Changing a nanobody against a Dam-replacing protein HTH domain

The target is the Dam-replacing protein HTH domain-containing protein from Moraxellaceae.

Target sequence: MAEQTDQQAEYLEMRGLDDQHYQGLILEYLRKFKQAKRADFEKLLIDKLPQILDEDQRRHRVRNLLQKMRRDGLVEAKGLTWYLKKS

Starting nanobody, numbered sequentially rather than by an antibody scheme: QVQLVESVGGLVQPGDSLRLSCAASGPTFGKYDMAWFRQVPGKEREFVSHISTRGRTNYADSVEGRFTISRDSAKRTVYLQMNTLAPEDTAAYYCAAFRVIVVYGYQFPIFESWGQGTLVTVSS

Folding the sequences together gives this model.
């Protein structure tokens, strides 16, 4: 029963959905693989971010996503390696 | 990967109704939450309506009471019934398929597919 979305879907906020989508991909990756480097997330998101962004803009977007997720308590970093934050 | 095709939109008058449909092809229609978004050129894409895998619905404040989202699993189709249309409803309408994951009680949508969009014009 790992994917019981209906009970939680009634709370889904419909603001900032692009950022929520990218964060979801990052969290799903970490749930599956347990740890990652920033380059792994850059590779994960390369086909998902707006195609008008150049490579430096994509890296900046990934960095900003990760820092926001850390502030929000979703992920943590030890050195250069990122993990889901344990609760 | 699921592919989504919206019905043809249209040109209508204020007060008219219009029904959009979005047909899904490919695997597992029932796995996805479905949503409608709209976009006016030069503006950000705006959420319109959402229906969960179990049929729970959500609406943007601007359309609640006028628009109704529904789904038909047998036809693998999601609908948007738009009543009492006004010029501000003029936009390109997109359907989207997404799933939701939950981490620490927060919900995150993972969008799997988008339709190509269909234009609805309400004359002014």
């Amino acid at each position: 029963m790992a994917e019981q979305t209906d009970q939680q879907a009634e709370y889904l906020e419909m603001r900032g959905l692009d950022d929520q989508h990218y964060q979801g991909l990052i969290l799903e990756y970490l749930r599956k693989f347990k740890q990652a480097k920033r380059a792994d997330f850059e590779k994960l998101l390369i086909d998902k971010l707006p195609q008008i962004l150049d490579e430096d803009q994509r890296r900046h977007r990934v960095r900003n996503l990760l820092q926001k997720m850390r502030r929000d308590g979703l992920v943590e970093a030890k050195g250069l390696t990122w993990y889901l934050k344990k609760s | 990967q699921v592919q989504l095709v919206e019905s043809v939109g249209g040109l209508v008058q204020p007060g008219d109704s219009l029904r959009l449909s979005c047909a899904a092809s490919g695997p597992t229609f029932g796995k996805y939450d479905m949503a409608w978004f709209r976009q006016v050129p030069g503006k950000e894409r705006e959420f319109v309506s959402h229906i969960s895998t179990r049929g729970r619905t959500n609406y943007a404040d601007s359309v609640e009471g006028r628009f109704t989202i529904s789904r038909d699993s047998a036809k693998r189709t999601v609908y948007l019934q738009m009543n009492t249309l006004a010029p501000e409803d003029t936009a390109a309408y997109y359907c989207a398929a997404f799933r939701v994951i939950v981490v620490y009680g927060y919900q995150f949508p993972i969008f799997e597919s988008w339709g190509q969009g269909t234009l609805v014009t309400v004359s002014s």

All structures, and all verdicts on whether binding rises, falls or holds, are computed rather than measured.

Should a binder with Tyr104 to Arg and Gln107 to Gly, both in CDR3, be considered a downgrade from the starting design? No, it is a predicted upgrade and becomes the baseline. Tyr104 lies against target Leu74 and Ser87 and hydrogen bonds to the Lys85 backbone; Arg keeps the Leu74 contact and bonds to the target's Gly73 backbone instead. Gly107 gives up glutamine's hydrogen bonds to the target backbone at Gln8 and Leu12. The binder shifts, bringing its Ile101 against target Leu27 and Arg31. This new fit may outweigh the lost bonds, but neither change can be credited alone.

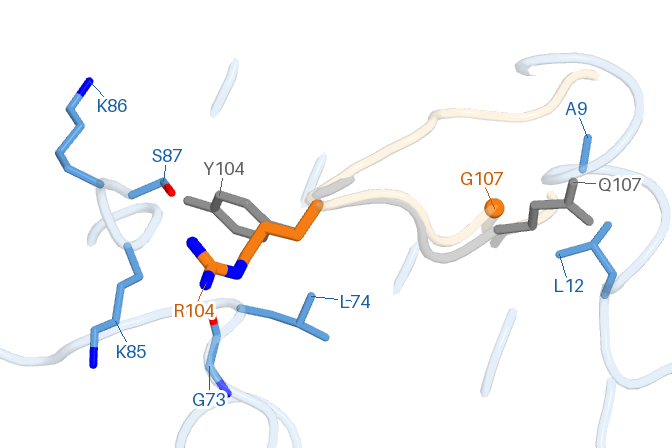
Tyr104 to Arg and Gln107 to Gly, with old side chains in gray, new ones in orange, and target residues including Leu12, Gly73, Leu74 and Lys85 in blue. Here and below, any dashes link polar atoms that lie close in one sampled model; the description keeps to bonds found in a majority of the models.

True or false: with Val102 to Tyr and Ile110 to Arg in CDR3, the binder holds the target less tightly than the baseline does. True; predicted binding is far weaker. In the baseline, the Val102 backbone hydrogen bonds to target Arg31, and Ile110 rests on Gly24 and Glu28 of a target helix. The variant cannot be placed reliably, so its contacts cannot show which larger side chain is responsible.

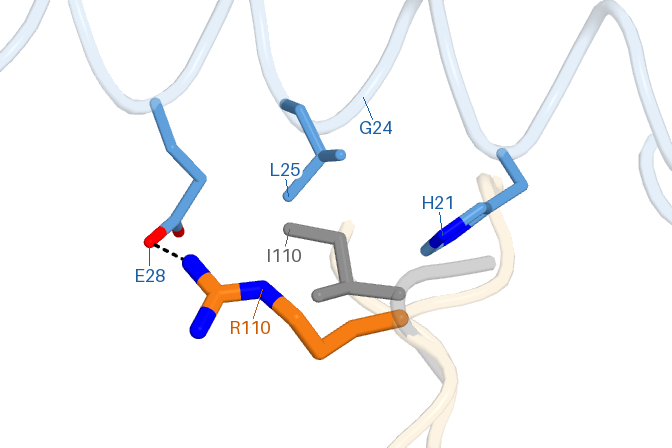
Ile110 to Arg beside target His21, Gly24, Leu25 and Glu28.

Does the CDR3 variant Gly107 to Tyr lose affinity? Yes, much of the predicted affinity is lost. Gly107 only grazes target Leu12, and with Tyr no dependable binding arrangement emerges. A rigid aromatic ring may be hard to accommodate here.

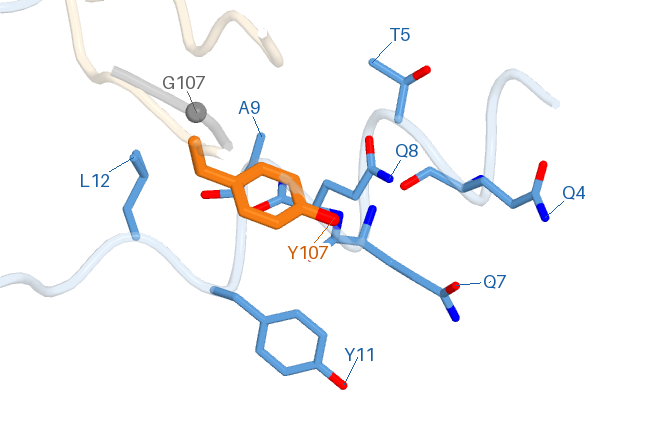
Gly107 to Tyr, laid onto the baseline's pose, near target Gln8, Ala9, Tyr11 and Leu12.

What does Tyr106 to Arg, in CDR3, do to binding? It greatly enhances predicted binding, and this variant becomes the baseline. Tyr106 has no lasting contact with the target, whereas Arg forms a salt bridge with target Asp72. A long, positive side chain reaching that carboxylate probably explains the gain. Elsewhere, binder Asn58 meets target Met14, and binder Ile101 leaves target Arg31.

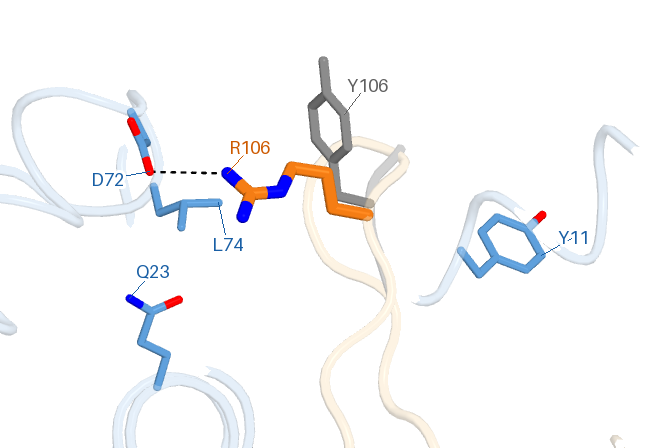
Tyr106 to Arg with target Tyr11, Gln23, Asp72 and Leu74.

Does Ile110 to Thr disrupt the binder's association with the target? Yes, modelled association is severely disrupted. Ile110 covers target Gly24 and Glu28, while the smaller, polar Thr only brushes target His21 and Glu28. Glycine leaves a shallow hollow on a helix, and Thr seems too short to fill it. A new hydrogen bond from binder Arg104 to target Ser87 does not compensate.

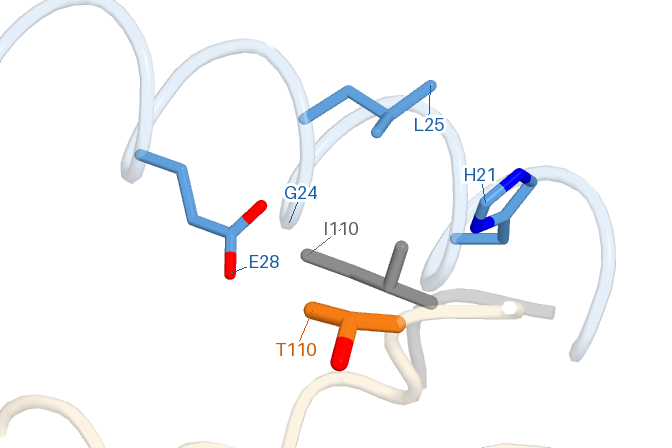
Ile110 to Thr with target His21, Gly24, Leu25 and Glu28.

Is Val103 to Ala, in CDR3, a downgrade from the baseline? No, it is predicted to be essentially a lateral move, and the baseline keeps Val. Val103 leans on target Leu27, while Ala makes only glancing contact with target Leu27, Arg31 and Leu74. Valine's packing therefore appears to add little.

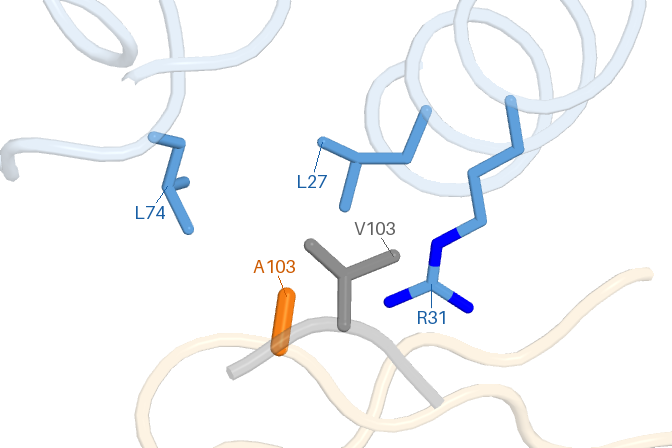
Val103 to Ala near target Leu27, Arg31 and Leu74.

True or false: the Ile110 to Lys variant binds less tightly than the baseline. True, it is expected to bind far less tightly. Lys trades isoleucine's packing on target Gly24 and Glu28 for a salt bridge with Glu28. Meanwhile binder Arg99 loses its own bridge to that glutamate, and binder Ile101 leaves target Gly24 and Leu27. Despite new contacts elsewhere, including a bridge from binder Glu44 to target Arg61, the change seems to sacrifice nonpolar packing for a charge partner already in use.

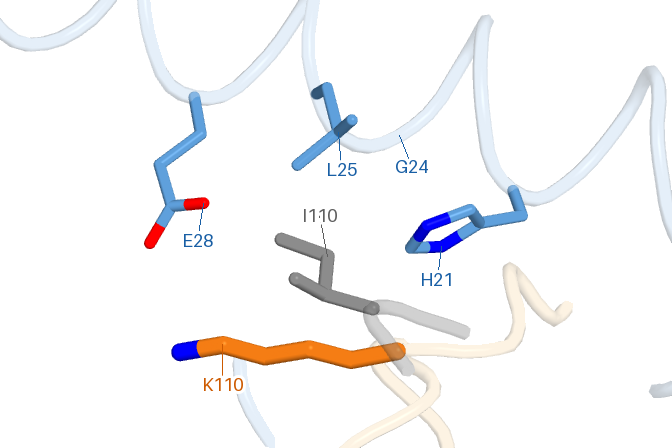
Ile110 to Lys with target His21, Gly24, Leu25 and Glu28.

Does the binder lose affinity with Val100 to Pro in CDR3? Yes, computed affinity drops sharply. Val100 hardly reaches target Leu12, so lost contact is an unlikely explanation, and the variant has no trustworthy placement. Proline restricts the backbone and removes an amide hydrogen, which may distort the loop.

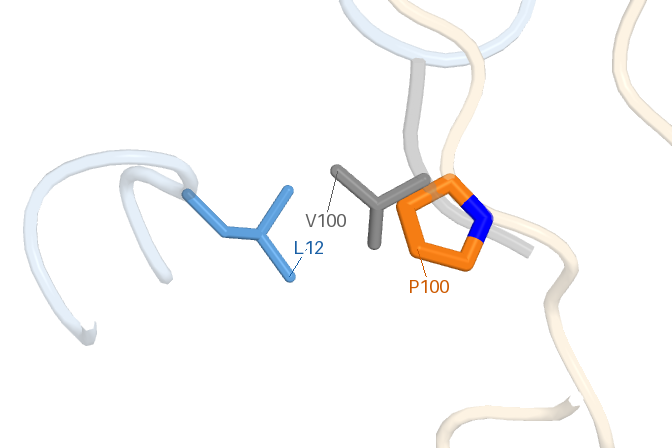
Val100 to Pro, laid onto the baseline's pose, near target Leu12.

How do Arg99 to Asn and Ile110 to Leu, both in CDR3, affect binding? They impair predicted binding. Arg99's salt bridge with target Glu28 disappears, and Asn finds no steady partner. Leu110 still covers target Gly24 but touches Leu25 in place of Glu28. Binder Ile101 also leaves target Leu27 and Glu28, and binder Val102 loses its backbone bond to target Arg31. The grip along the helix appears to loosen, though this step cannot divide the blame.

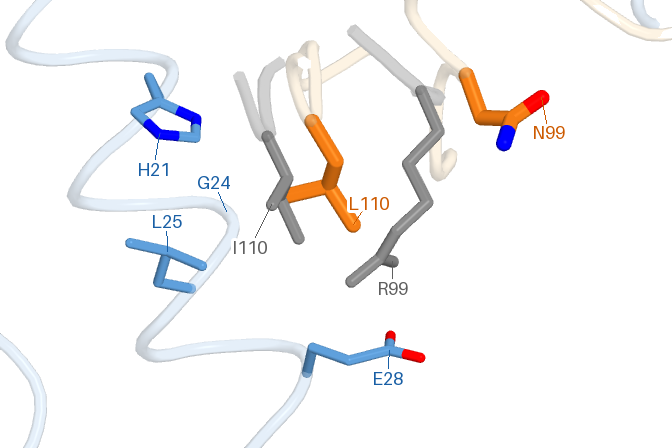
Arg99 to Asn and Ile110 to Leu with target His21, Gly24, Leu25 and Glu28.

Does Pro109 to Arg, in CDR3, disrupt association? Yes, the predicted disruption is large. Pro109 nestles among target Leu12, Gln20 and His21, with a backbone hydrogen bond to His21. Arg merely skims these residues, and the binder shifts, pulling its His50 and Asn58 off target Met14 and its Phe98 off target Leu12. A long, charged side chain probably fits poorly where the compact ring sits.

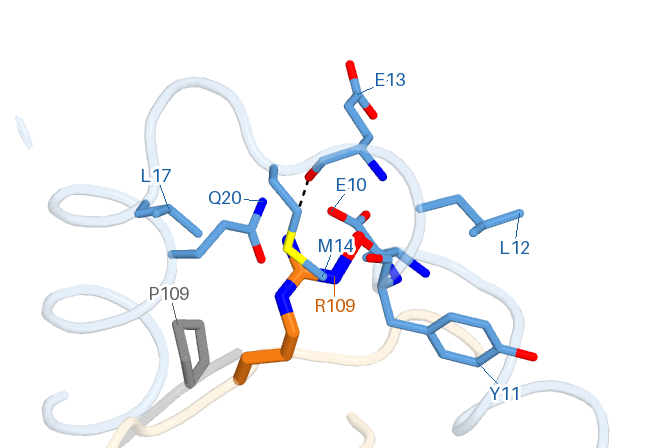
Pro109 to Arg near target Leu12, Glu13, Met14 and Gln20.

Should Asn58 to Lys in CDR2, together with Arg104 to Gln in CDR3, count as a downgrade? No, the prediction is about level, and neither change is carried forward. Lys58 gives up asparagine's contact with target Met14 and only grazes Ala9 and Glu10. Gln104 exchanges arginine's contacts with target Gly73 and Leu74 for a hydrogen bond to the Lys85 backbone and packing on Ser87. These target loops seem to offer a polar side chain alternative partners.

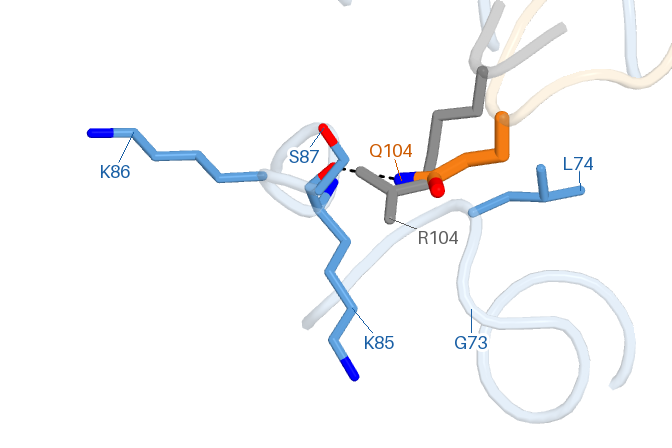
Arg104 to Gln with target Gly73, Leu74, Lys85 and Ser87.

True or false: Pro109 to Leu makes the binder hold on less tightly. True; modelled binding is much weaker. Leu still touches target Leu12, and its backbone hydrogen bonds to target Gln20 and His21, but proline's packing on those two is gone. Binder Asn58, Phe98 and Phe108 lose contact with target Met14, Leu12 and Gly24, respectively. Since both Arg and Leu fare badly, proline's shape and rigidity probably matter more than nonpolar character alone.

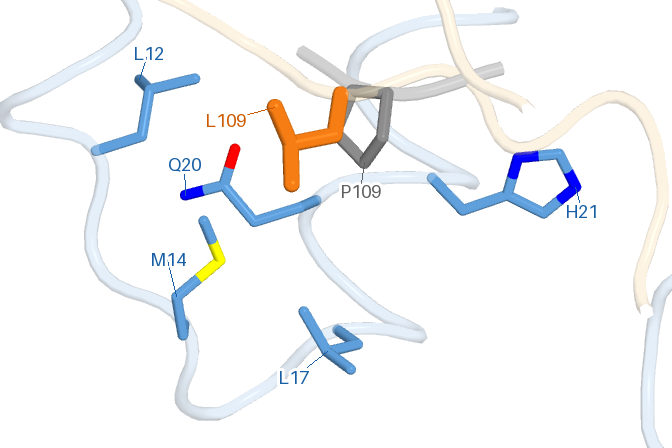
Pro109 to Leu near target Leu12, Met14, Gln20 and His21.

Does the Arg106 to Met variant lose affinity? Yes, the predicted loss is large. Met packs against target Leu74 but cannot form the salt bridge with Asp72, and binder Ile101 slips off target Leu27 and Glu28. New CDR2 contacts with target Asp6 do not make up the difference. Met is long and flexible but neutral, so this step, like the comparison with Tyr, points to the value of arginine's charge.

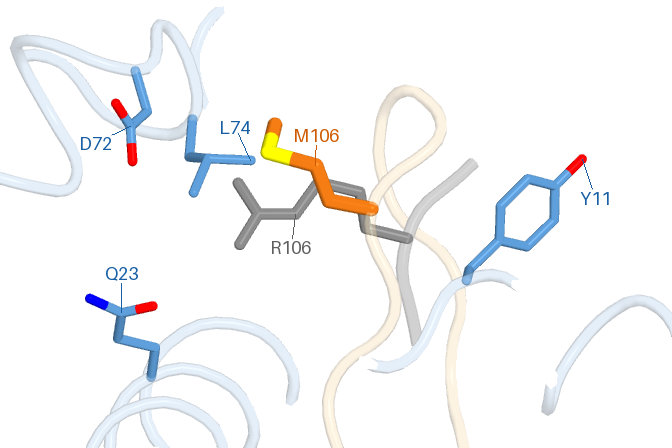
Arg106 to Met with target Tyr11, Gln23, Asp72 and Leu74.

What do Val103 to Asp and Phe111 to Thr, both in CDR3, do to binding? They greatly impair computed binding. Residue 103 moves from target Leu27 to Leu74, while Thr111 keeps the backbone hydrogen bond to target His21 but loses the ring's packing against it. The binder shifts, and its His50 and Asn58 leave target Met14. Either a carboxylate beside leucines or the missing aromatic ring could be costly; the step does not separate them.

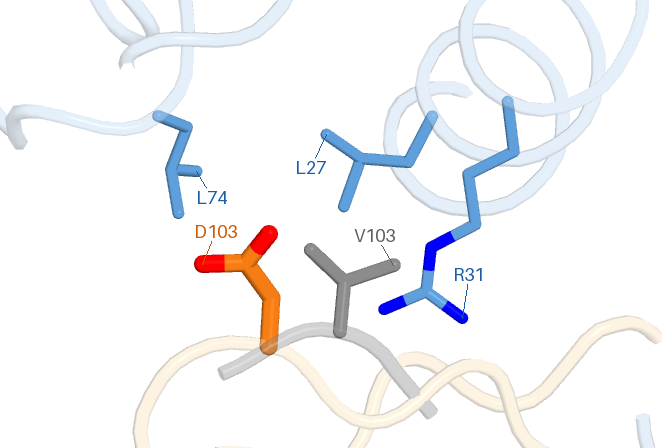
Val103 to Asp near target Leu27, Arg31 and Leu74.

Does Gly107 to Glu disrupt the binder's association with the target? No, predicted association is essentially unaffected, and Gly stays in the baseline. Where Gly makes only faint contacts, Glu hydrogen bonds to and lies against target Thr5 and Tyr11. The binder also shifts, taking its Phe47, His50 and Asn58 off target Met14, so gains and losses may cancel. Unlike Tyr, this flexible side chain is apparently accommodated.

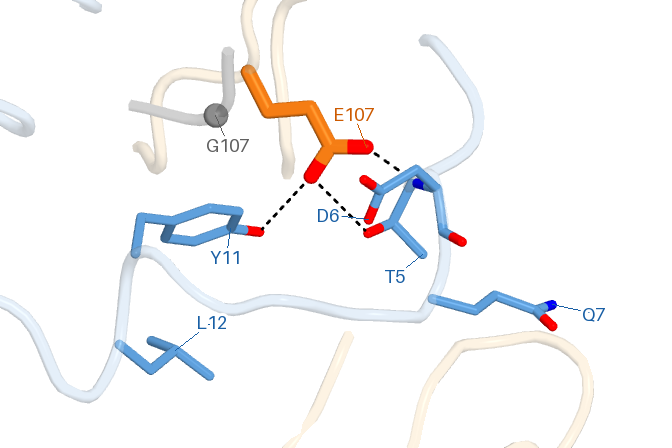
Gly107 to Glu near target Thr5, Tyr11 and Leu12.

Is the variant with Arg56 to Thr in CDR2 and Phe108 to Leu in CDR3 a downgrade? Yes, a large predicted downgrade. Neither Arg nor Thr at 56 holds a steady contact with the target. Phe108 spans target Gln23, Gly24, Leu27 and Leu74, whereas Leu reaches Gln20, Gln23 and Gly24 and misses both leucines. Binder Ile101 also leaves target Leu27. Loss of the broad ring is the likelier cause, although it is not tested alone.

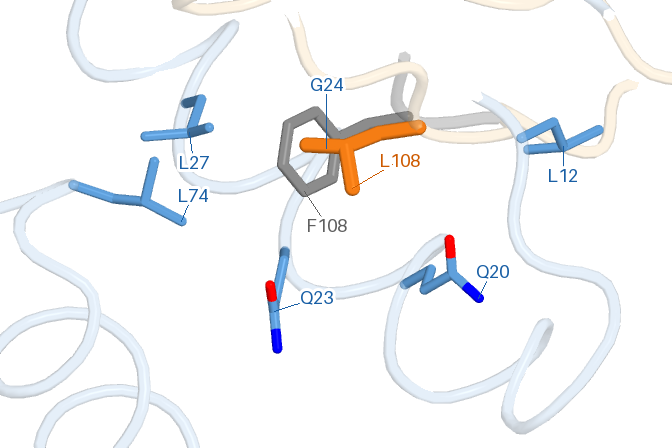
Phe108 to Leu with target Gln20, Gln23, Gly24, Leu27 and Leu74.

True or false: the CDR2 variant His50 to Ile binds less tightly than the baseline. False; predicted binding is roughly equal, and His is retained. Both side chains rest against target Met14, which suggests that this contact needs some bulk but not histidine's polar ring.

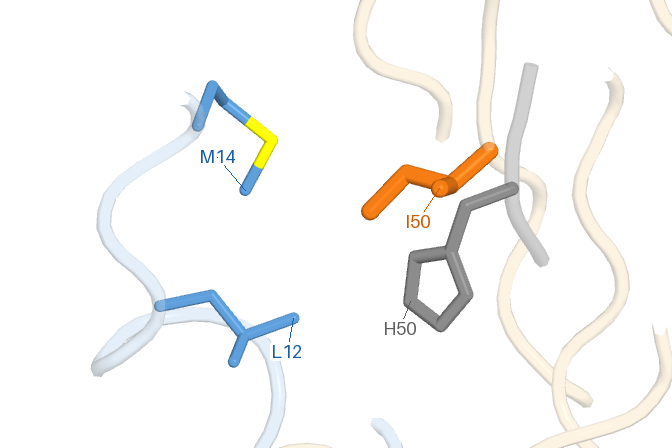
His50 to Ile near target Leu12 and Met14.

The best design overall carries Tyr104 to Arg, Tyr106 to Arg and Gln107 to Gly. It is predicted to bind far better than the starting nanobody, with a confidently modelled interface.

Final sequence: QVQLVESVGGLVQPGDSLRLSCAASGPTFGKYDMAWFRQVPGKEREFVSHISTRGRTNYADSVEGRFTISRDSAKRTVYLQMNTLAPEDTAAYYCAAFRVIVVRGRGFPIFESWGQGTLVTVSS

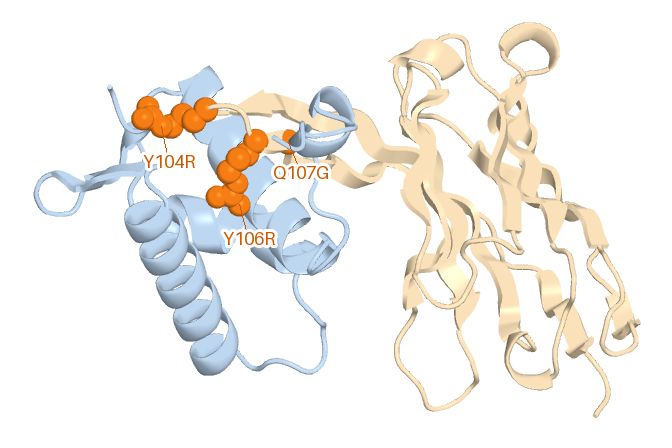
The whole final complex, with the target in pale blue, the binder in pale orange and the side chains that differ from the start as orange spheres.

Against this target, the predictions favor a CDR3 that lays nonpolar side chains along the helical surface from target Gln20 to Glu28. On the binder, that means a compact Pro109 and a branched Ile110, supported by Ile101 and probably by aromatic rings at 108 and 111. They also favor positive charge where it has an acidic partner of its own: most clearly binder Arg106 with target Asp72, and probably binder Arg99 with target Glu28.

The binder has more freedom at 50 (His or Ile), 103 (Val or Ala) and 107 (Gly or Glu), and it tolerates Lys58 together with Gln104. The predictions argue against replacing its Pro109, putting a polar or charged residue at 110, removing the charge at 106, or introducing Pro at 100 or Tyr at 107. A new hydrogen bond or salt bridge seems to help most when the surrounding packing survives.